Design review of a minibinder against a Nocardia uniformis DUF397 protein

The target was a DUF397 domain-containing protein from Nocardia uniformis, or possibly one domain of it.

Target sequence: MNTSTTAPRSGWFKASFSSQSSNCVEVRFGEASVLIRDSKYHGDPFRQPVVSIPTAIWESFLKIVTGTPVDATVIQRLPVIDRDEGTGRTAIRDLHGVCLVYTADEWMAFTAGIYAGEFTPAAA

Starting minibinder, 67 residues: SEIEKLIRVLKIIEKRIKKLEKMLKKSDSPVAKRRIKRNIRDAKRLYIFILKMLIEAIKKALAKNNQ

The predicted pose of the binder on its target:
Amino acid sequence: MNTSTTAPRSGWFKASFSSQSSNCVEVRFGEASVLIRDSKYHGDPFRQPVVSIPTAIWESFLKIVTGTPVDATVIQRLPVIDRDEGTGRTAIRDLHGVCLVYTADEWMAFTAGIYAGEFTPAAA
Amino acid sequence: SEIEKLIRVLKIIEKRIKKLEKMLKKSDSPVAKRRIKRNIRDAKRLYIFILKMLIEAIKKALAKNNQ
Repeated sequence: MNTSTTAPRSGWFKASFSSQSSNCVEVRFGEASVLIRDSKYHGDPFRQPVVSIPTAIWESFLKIVTGTPVDATVIQRLPVIDRDEGTGRTAIRDLHGVCLVYTADEWMAFTAGIYAGEFTPAAA
Repeated sequence: SEIEKLIRVLKIIEKRIKKLEKMLKKSDSPVAKRRIKRNIRDAKRLYIFILKMLIEAIKKALAKNNQ
């Protein structure tokens, strides 16, 4: 078990509100796109599902997570967010059919990170 | 500090809930109303989630002062 804090690796990071769990929403900023994956994936790394969102509309995705209205033409280019009221789980499905599913706690930690400004590329 | 960050986030969520409640009152679409109500419920659950973290942070700070 690593007992010391280390810098983020491979450019993947998570909200500071999810530090008590290894199960979380992980995000990576690329030049053309922002990538989202699930830290609890244990399968073949080459098959790990990754949702990709164009960098230009990443902040629009953050808006829809917090319930802020976004132009309909932009929404059509973003993943669909579905909440299962029975289980409390949240699924995000992109236009390529990639689906990531998170528990309520995982999604709440991610959303808190959005409110704290942790997922804005210019946040420093 | 962690405590300052948590308080700041709680204030932001509170403002968001109030804005969503205004949007709910102005909406006249049943589909939109259901979506906004769900967003309010989710925001309230998030508020409680962060409030619990704030309480724990305060407890840790008080325990360190008392030794």

The site comprised a helical stretch of the target from Asp105 to Ala116, flanked by Ser16, Phe17 and Glu118, the segment from Thr66 to Pro69, and the charged residues Arg83 and Glu85. Two binder helices lay across it. Every structure and binding outcome here came from computation rather than experiment. Each design made one substitution in the current lead, initially the starting sequence, and only improvements were carried forward.

Design 1. Binder leucine 46, in the second helix, was changed to serine. The leucine had nestled among target Met108, Thr111, Ala112 and Tyr115. Predicted affinity declined, and the substitution was dropped. Serine reached only Tyr115, and binder Arg16 lost its hydrogen bonds to the target backbone. A small polar side chain probably left this largely nonpolar patch underfilled.

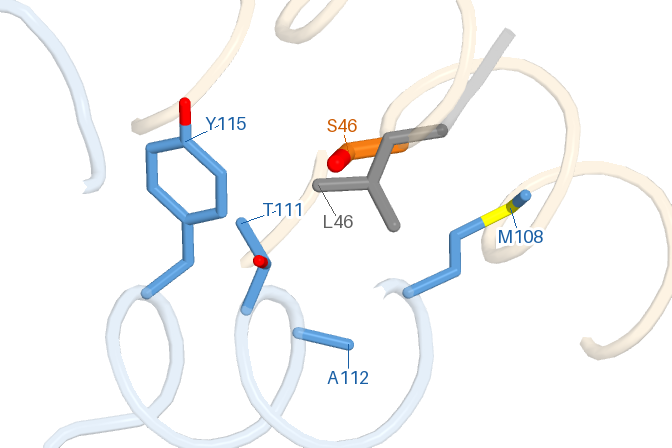
Leucine 46 to serine beside target Met108, Thr111, Ala112 and Tyr115, with the old side chain gray, the new one orange and target residues blue. Here and below, any dashes link polar atoms that lie close in one sampled model; only those that persist from model to model count as bonds in the text.

Design 2. Binder leucine 6, which rested against target Phe17 from the first helix, was changed to tyrosine. The computed binding outlook was positive, and this design became the current lead. Tyrosine kept the Phe17 contact, while binder Val9 gained a contact with target Tyr115 and binder Arg16 lost one. A broad aromatic ring may have suited Phe17 better than leucine did.

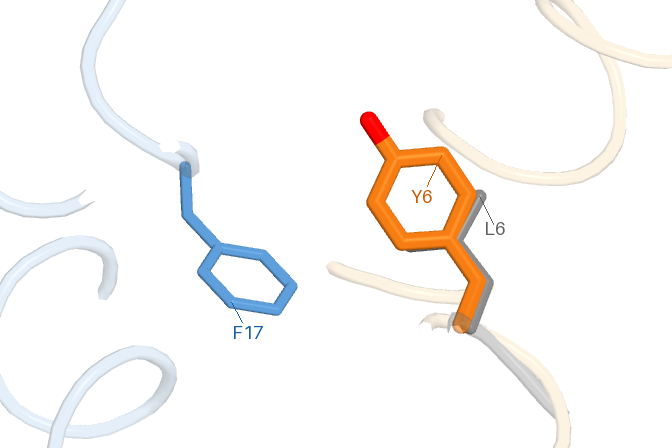
Leucine 6 to tyrosine beside target Phe17.

Design 3. Binder asparagine 39, in the second helix, was changed to tyrosine. It had only grazed target Gly67. Binding was predicted to be on par with the current lead, which stayed in place. Tyrosine lay against target Thr66 and Gly67 and hydrogen bonded to the Ile64 backbone. Binder Phe49, however, lost touch with target Asp105 and Ala109, which may have offset the gain.

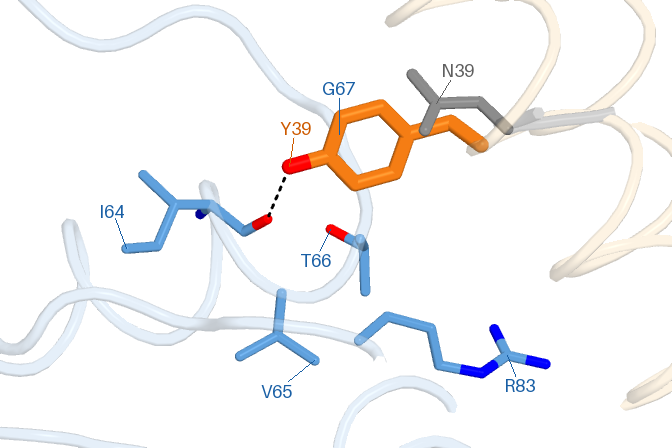
Asparagine 39 to tyrosine near target Ile64, Thr66 and Gly67.

Design 4. Binder phenylalanine 49, in the second helix, was changed to methionine. Its ring had covered target Asp105, Met108 and Ala109. Predicted affinity showed no real departure from the current lead, and phenylalanine stayed. Methionine retained only Met108, and the hydrogen bonds from binder Arg16 to the target backbone disappeared. A sizeable nonpolar side chain against Met108 was apparently enough.

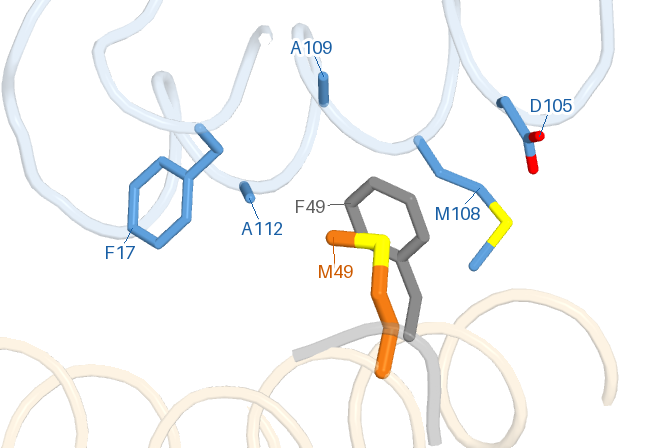
Phenylalanine 49 to methionine near target Asp105, Met108 and Ala109.

Design 5. Binder leucine 46, seated among target Met108, Thr111, Ala112 and Tyr115, was changed to glutamine. The modelled binding outlook was negative, so leucine remained. Glutamine hydrogen bonded to the Met108 backbone and kept the other partners except Ala112. Together with serine, this suggested a preference for nonpolar bulk, with the new hydrogen bond probably failing to repay the cost of burying an amide.

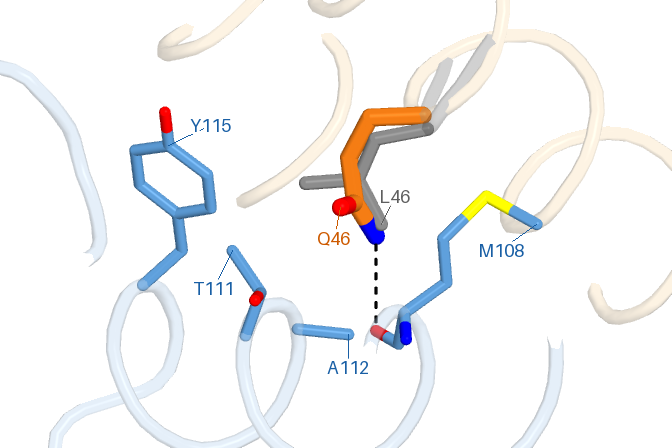
Leucine 46 to glutamine among target Met108, Thr111, Ala112 and Tyr115.

Design 6. Binder lysine 5, in the first helix, was changed to tyrosine. The lysine had hydrogen bonded to target Ser16, leaned on Phe17 and formed a salt bridge with Glu118. The design was expected to bind about as tightly as the current lead and was set aside. Tyrosine touched Phe17, Ala116 and Glu118 and hydrogen bonded to the last. The positive charge seemed dispensable.

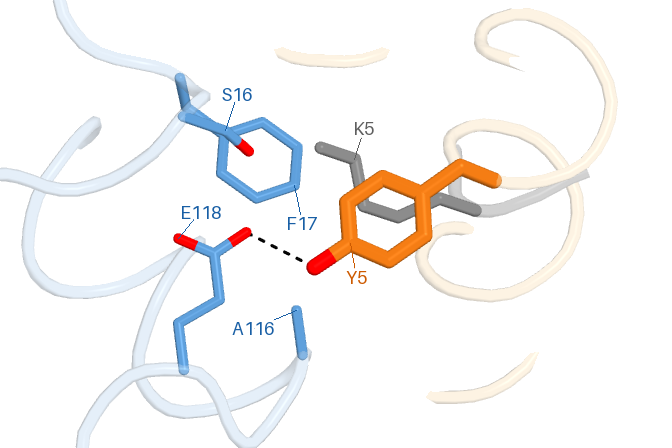
Lysine 5 to tyrosine near target Ser16, Phe17, Ala116 and Glu118.

Design 7. Binder aspartate 42, which formed a salt bridge from the second helix to target Arg83, was changed to glutamate. Predicted affinity held level, and aspartate was retained. Glutamate made the same bridge, suggesting that the position had room for a longer side chain but gained nothing from it.

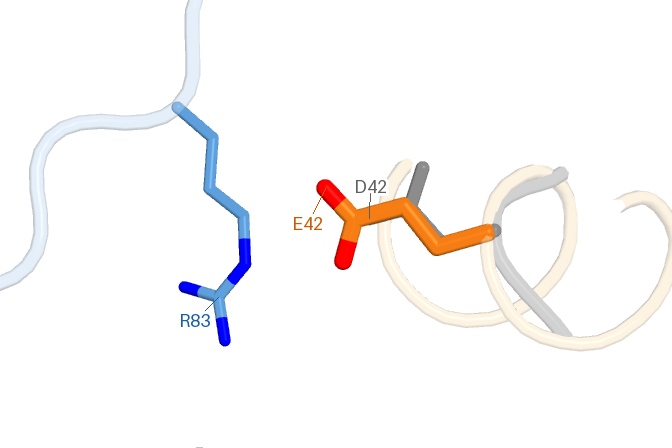
Aspartate 42 to glutamate beside target Arg83.

Design 8. Binder lysine 5, the partner of target Ser16, Phe17 and Glu118, was changed to aspartate. The computed binding outlook was neutral, leaving the current lead unchanged. Aspartate made no lasting contact with the target. Since even charge reversal was tolerated, the lysine's interactions probably contributed little, as is common for polar contacts exposed to water.

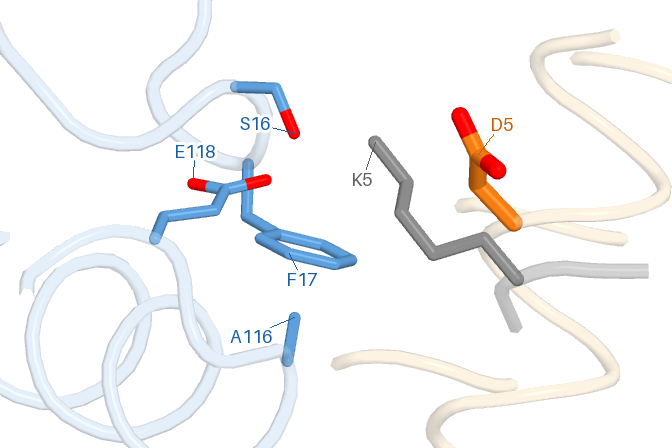
Lysine 5 to aspartate near target Ser16, Phe17 and Glu118.

Design 9. Binder phenylalanine 49, lying over target Asp105, Met108 and Ala109, was changed to asparagine. Binding was predicted to be far looser than in the current lead, and the design was discarded. Asparagine merely brushed Met108, and binder Arg16 lost its hydrogen bond to the target Gly67 backbone. Given the tolerance for methionine, the likely cause was the loss of nonpolar cover over Met108 rather than of the ring itself.

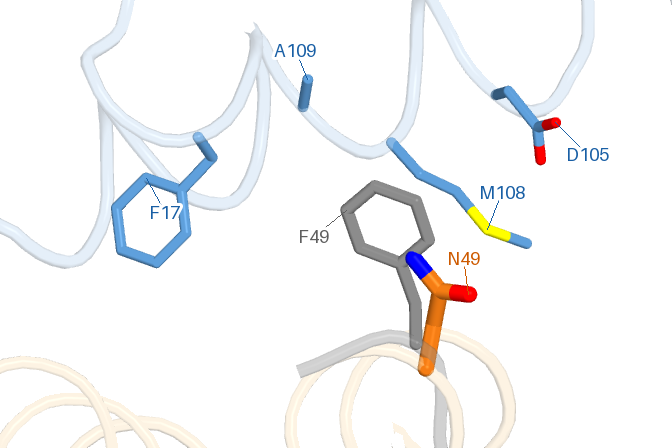
Phenylalanine 49 to asparagine near target Asp105, Met108 and Ala109.

Design 10. Binder asparagine 39, in glancing contact with target Gly67, was changed to aspartate. Predicted affinity stayed about the same, and asparagine was kept. Aspartate formed no persistent target contact. With tyrosine adding contacts and aspartate shedding them to similar effect, this position appeared to have little influence.

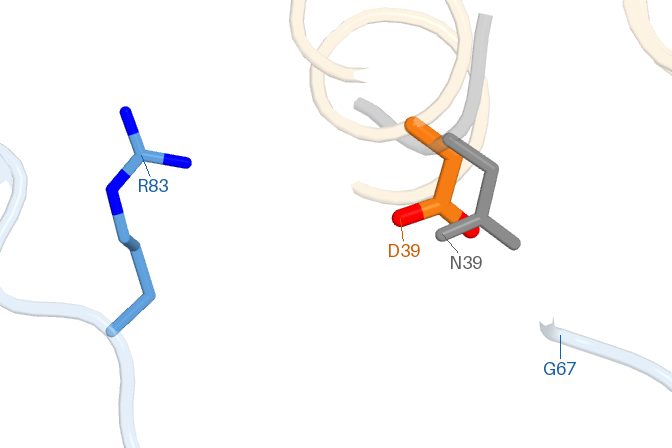
Asparagine 39 to aspartate near target Gly67 and Arg83.

Design 11. Binder isoleucine 50, in the second helix, was changed to phenylalanine. It had sat against target Phe17 and Ala112. The modelled binding outlook was strongly negative, so isoleucine stayed. Phenylalanine touched the same residues, but binder Lys5 lost its polar contacts and binder Phe49 lost target Asp105. Similar losses had been tolerated earlier, so the contacts did not explain the drop. The ring may have been too bulky for the space.

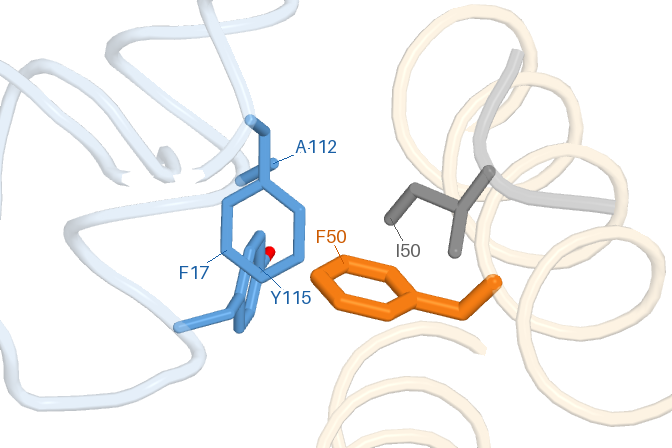
Isoleucine 50 to phenylalanine near target Phe17, Ala112 and Tyr115.

Design 12. Binder valine 9, which met target Tyr115 and Ala116 from the first helix, was changed to alanine. The design was expected to bind much more loosely than the current lead and was not kept. Alanine still reached both residues, while binder Lys5 slipped away from target Ser16 and Phe17. The contacts gave no clear cause, but removing valine's methyl groups plausibly left a gap in a snug nonpolar region.

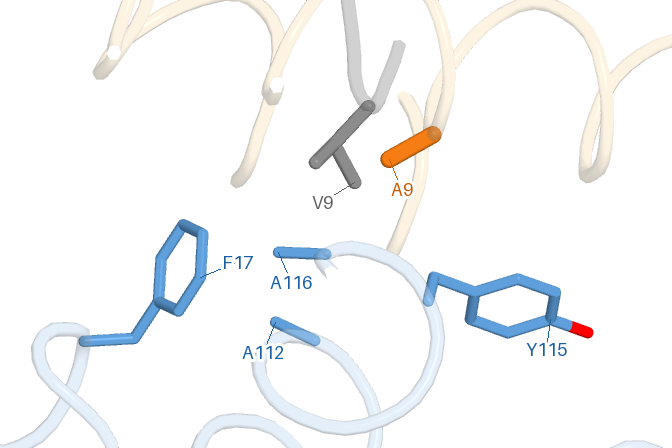
Valine 9 to alanine near target Phe17, Tyr115 and Ala116.

Design 13. Binder aspartate 42, paired by charge with target Arg83, was changed to isoleucine. Predicted affinity matched that of the current lead, which was retained. Isoleucine rested against Arg83 without a salt bridge. Either the bridge was worth little or nonpolar contact with the arginine made up for it.

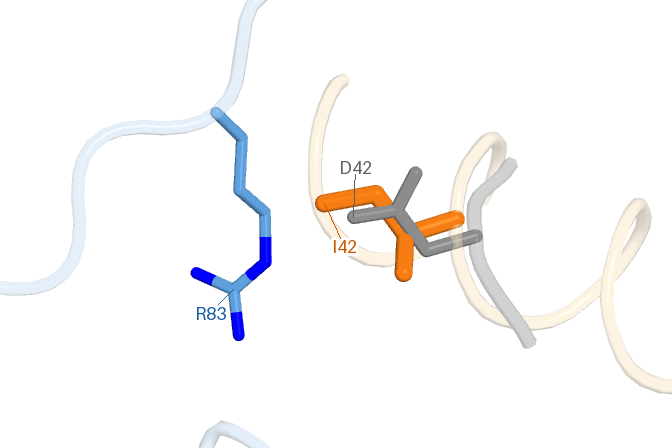
Aspartate 42 to isoleucine beside target Arg83.

Design 14. Binder arginine 16, in the first helix, was changed to glutamine. The arginine had hydrogen bonded to the backbone of target Thr66 and Gly67 and lain against Thr68. The computed binding outlook was positive, and this design became the current lead, with Tyr6 still in place. Glutamine kept the Thr66 bond, hydrogen bonded to Thr68 and touched Tyr115. Binder Leu20 and Asn39 settled against target Gly67, and binder Met23 against Pro69. The shorter, neutral side chain may have let the helices sit closer to this loop.

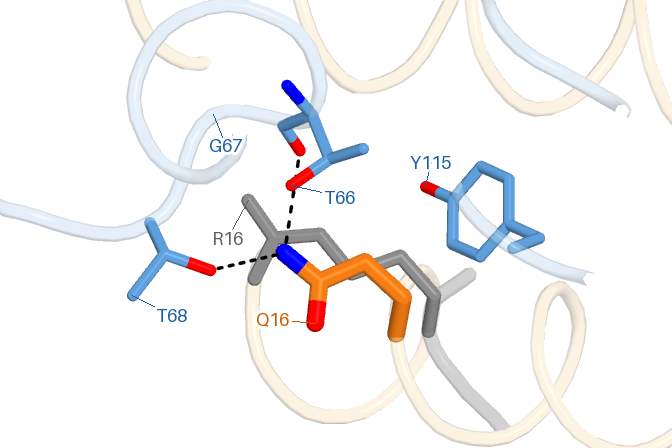
Arginine 16 to glutamine near target Thr66, Gly67, Thr68 and Tyr115.

Design 15. Binder lysine 15, a first-helix residue with no sustained target contact, was changed to methionine. Binding was predicted to be on par with the current lead, and lysine stayed. Methionine did not engage the target either, which probably explained the indifference.

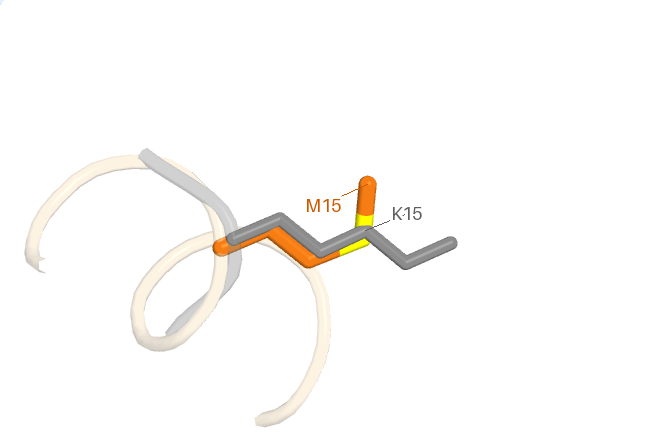
Lysine 15 to methionine, with no target residue close enough to be drawn.

Design 16. Binder phenylalanine 49 was changed to methionine, this time with Gln16 present. The ring had been touching target Met108 and Ala109. Predicted affinity did not depart from the current lead, and phenylalanine remained. Methionine held on to Met108 alone, and binder Ile50 lost target Ala112. As in design 4, nonpolar contact with Met108 seemed sufficient.

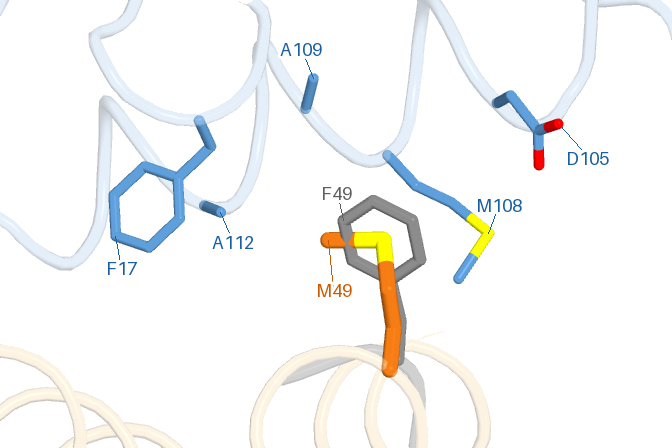
Phenylalanine 49 to methionine near target Met108, Ala109 and Ala112.

The best overall was design 14, combining leucine 6 to tyrosine with arginine 16 to glutamine. It was predicted to bind far better than the starting sequence, with a confidently modelled interface.

Final sequence: SEIEKYIRVLKIIEKQIKKLEKMLKKSDSPVAKRRIKRNIRDAKRLYIFILKMLIEAIKKALAKNNQ

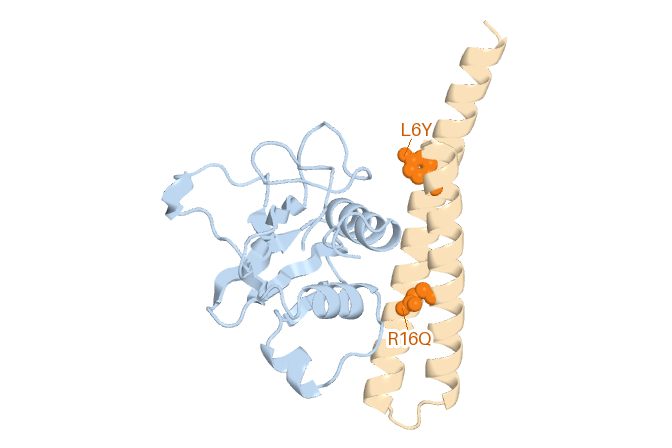
The whole final complex, with the target pale blue, the binder pale orange and the side chains that differ from the start as orange spheres.

For this target, the predictions favored a closely fitted nonpolar core, carried by binder positions 9, 46, 49 and 50. They preferred valine at 9 against target Ala116, leucine at 46 among target Met108, Thr111, Ala112 and Tyr115, phenylalanine or methionine at 49 over target Met108, and isoleucine at 50 against target Phe17 and Ala112. The gains came from tyrosine at 6 beside target Phe17 and from a neutral hydrogen-bonding glutamine at 16 beside target Thr66 and Thr68. Binder Ile12, Ile13 and Met53 also met the target's aromatic residues but were never varied. Positions 5, 15, 39 and 42 tolerated everything tried, and neither salt bridge tested appeared necessary. The changes to avoid, according to the predictions, were polar side chains at 46 or 49, a smaller one at 9 and a bulky ring at 50.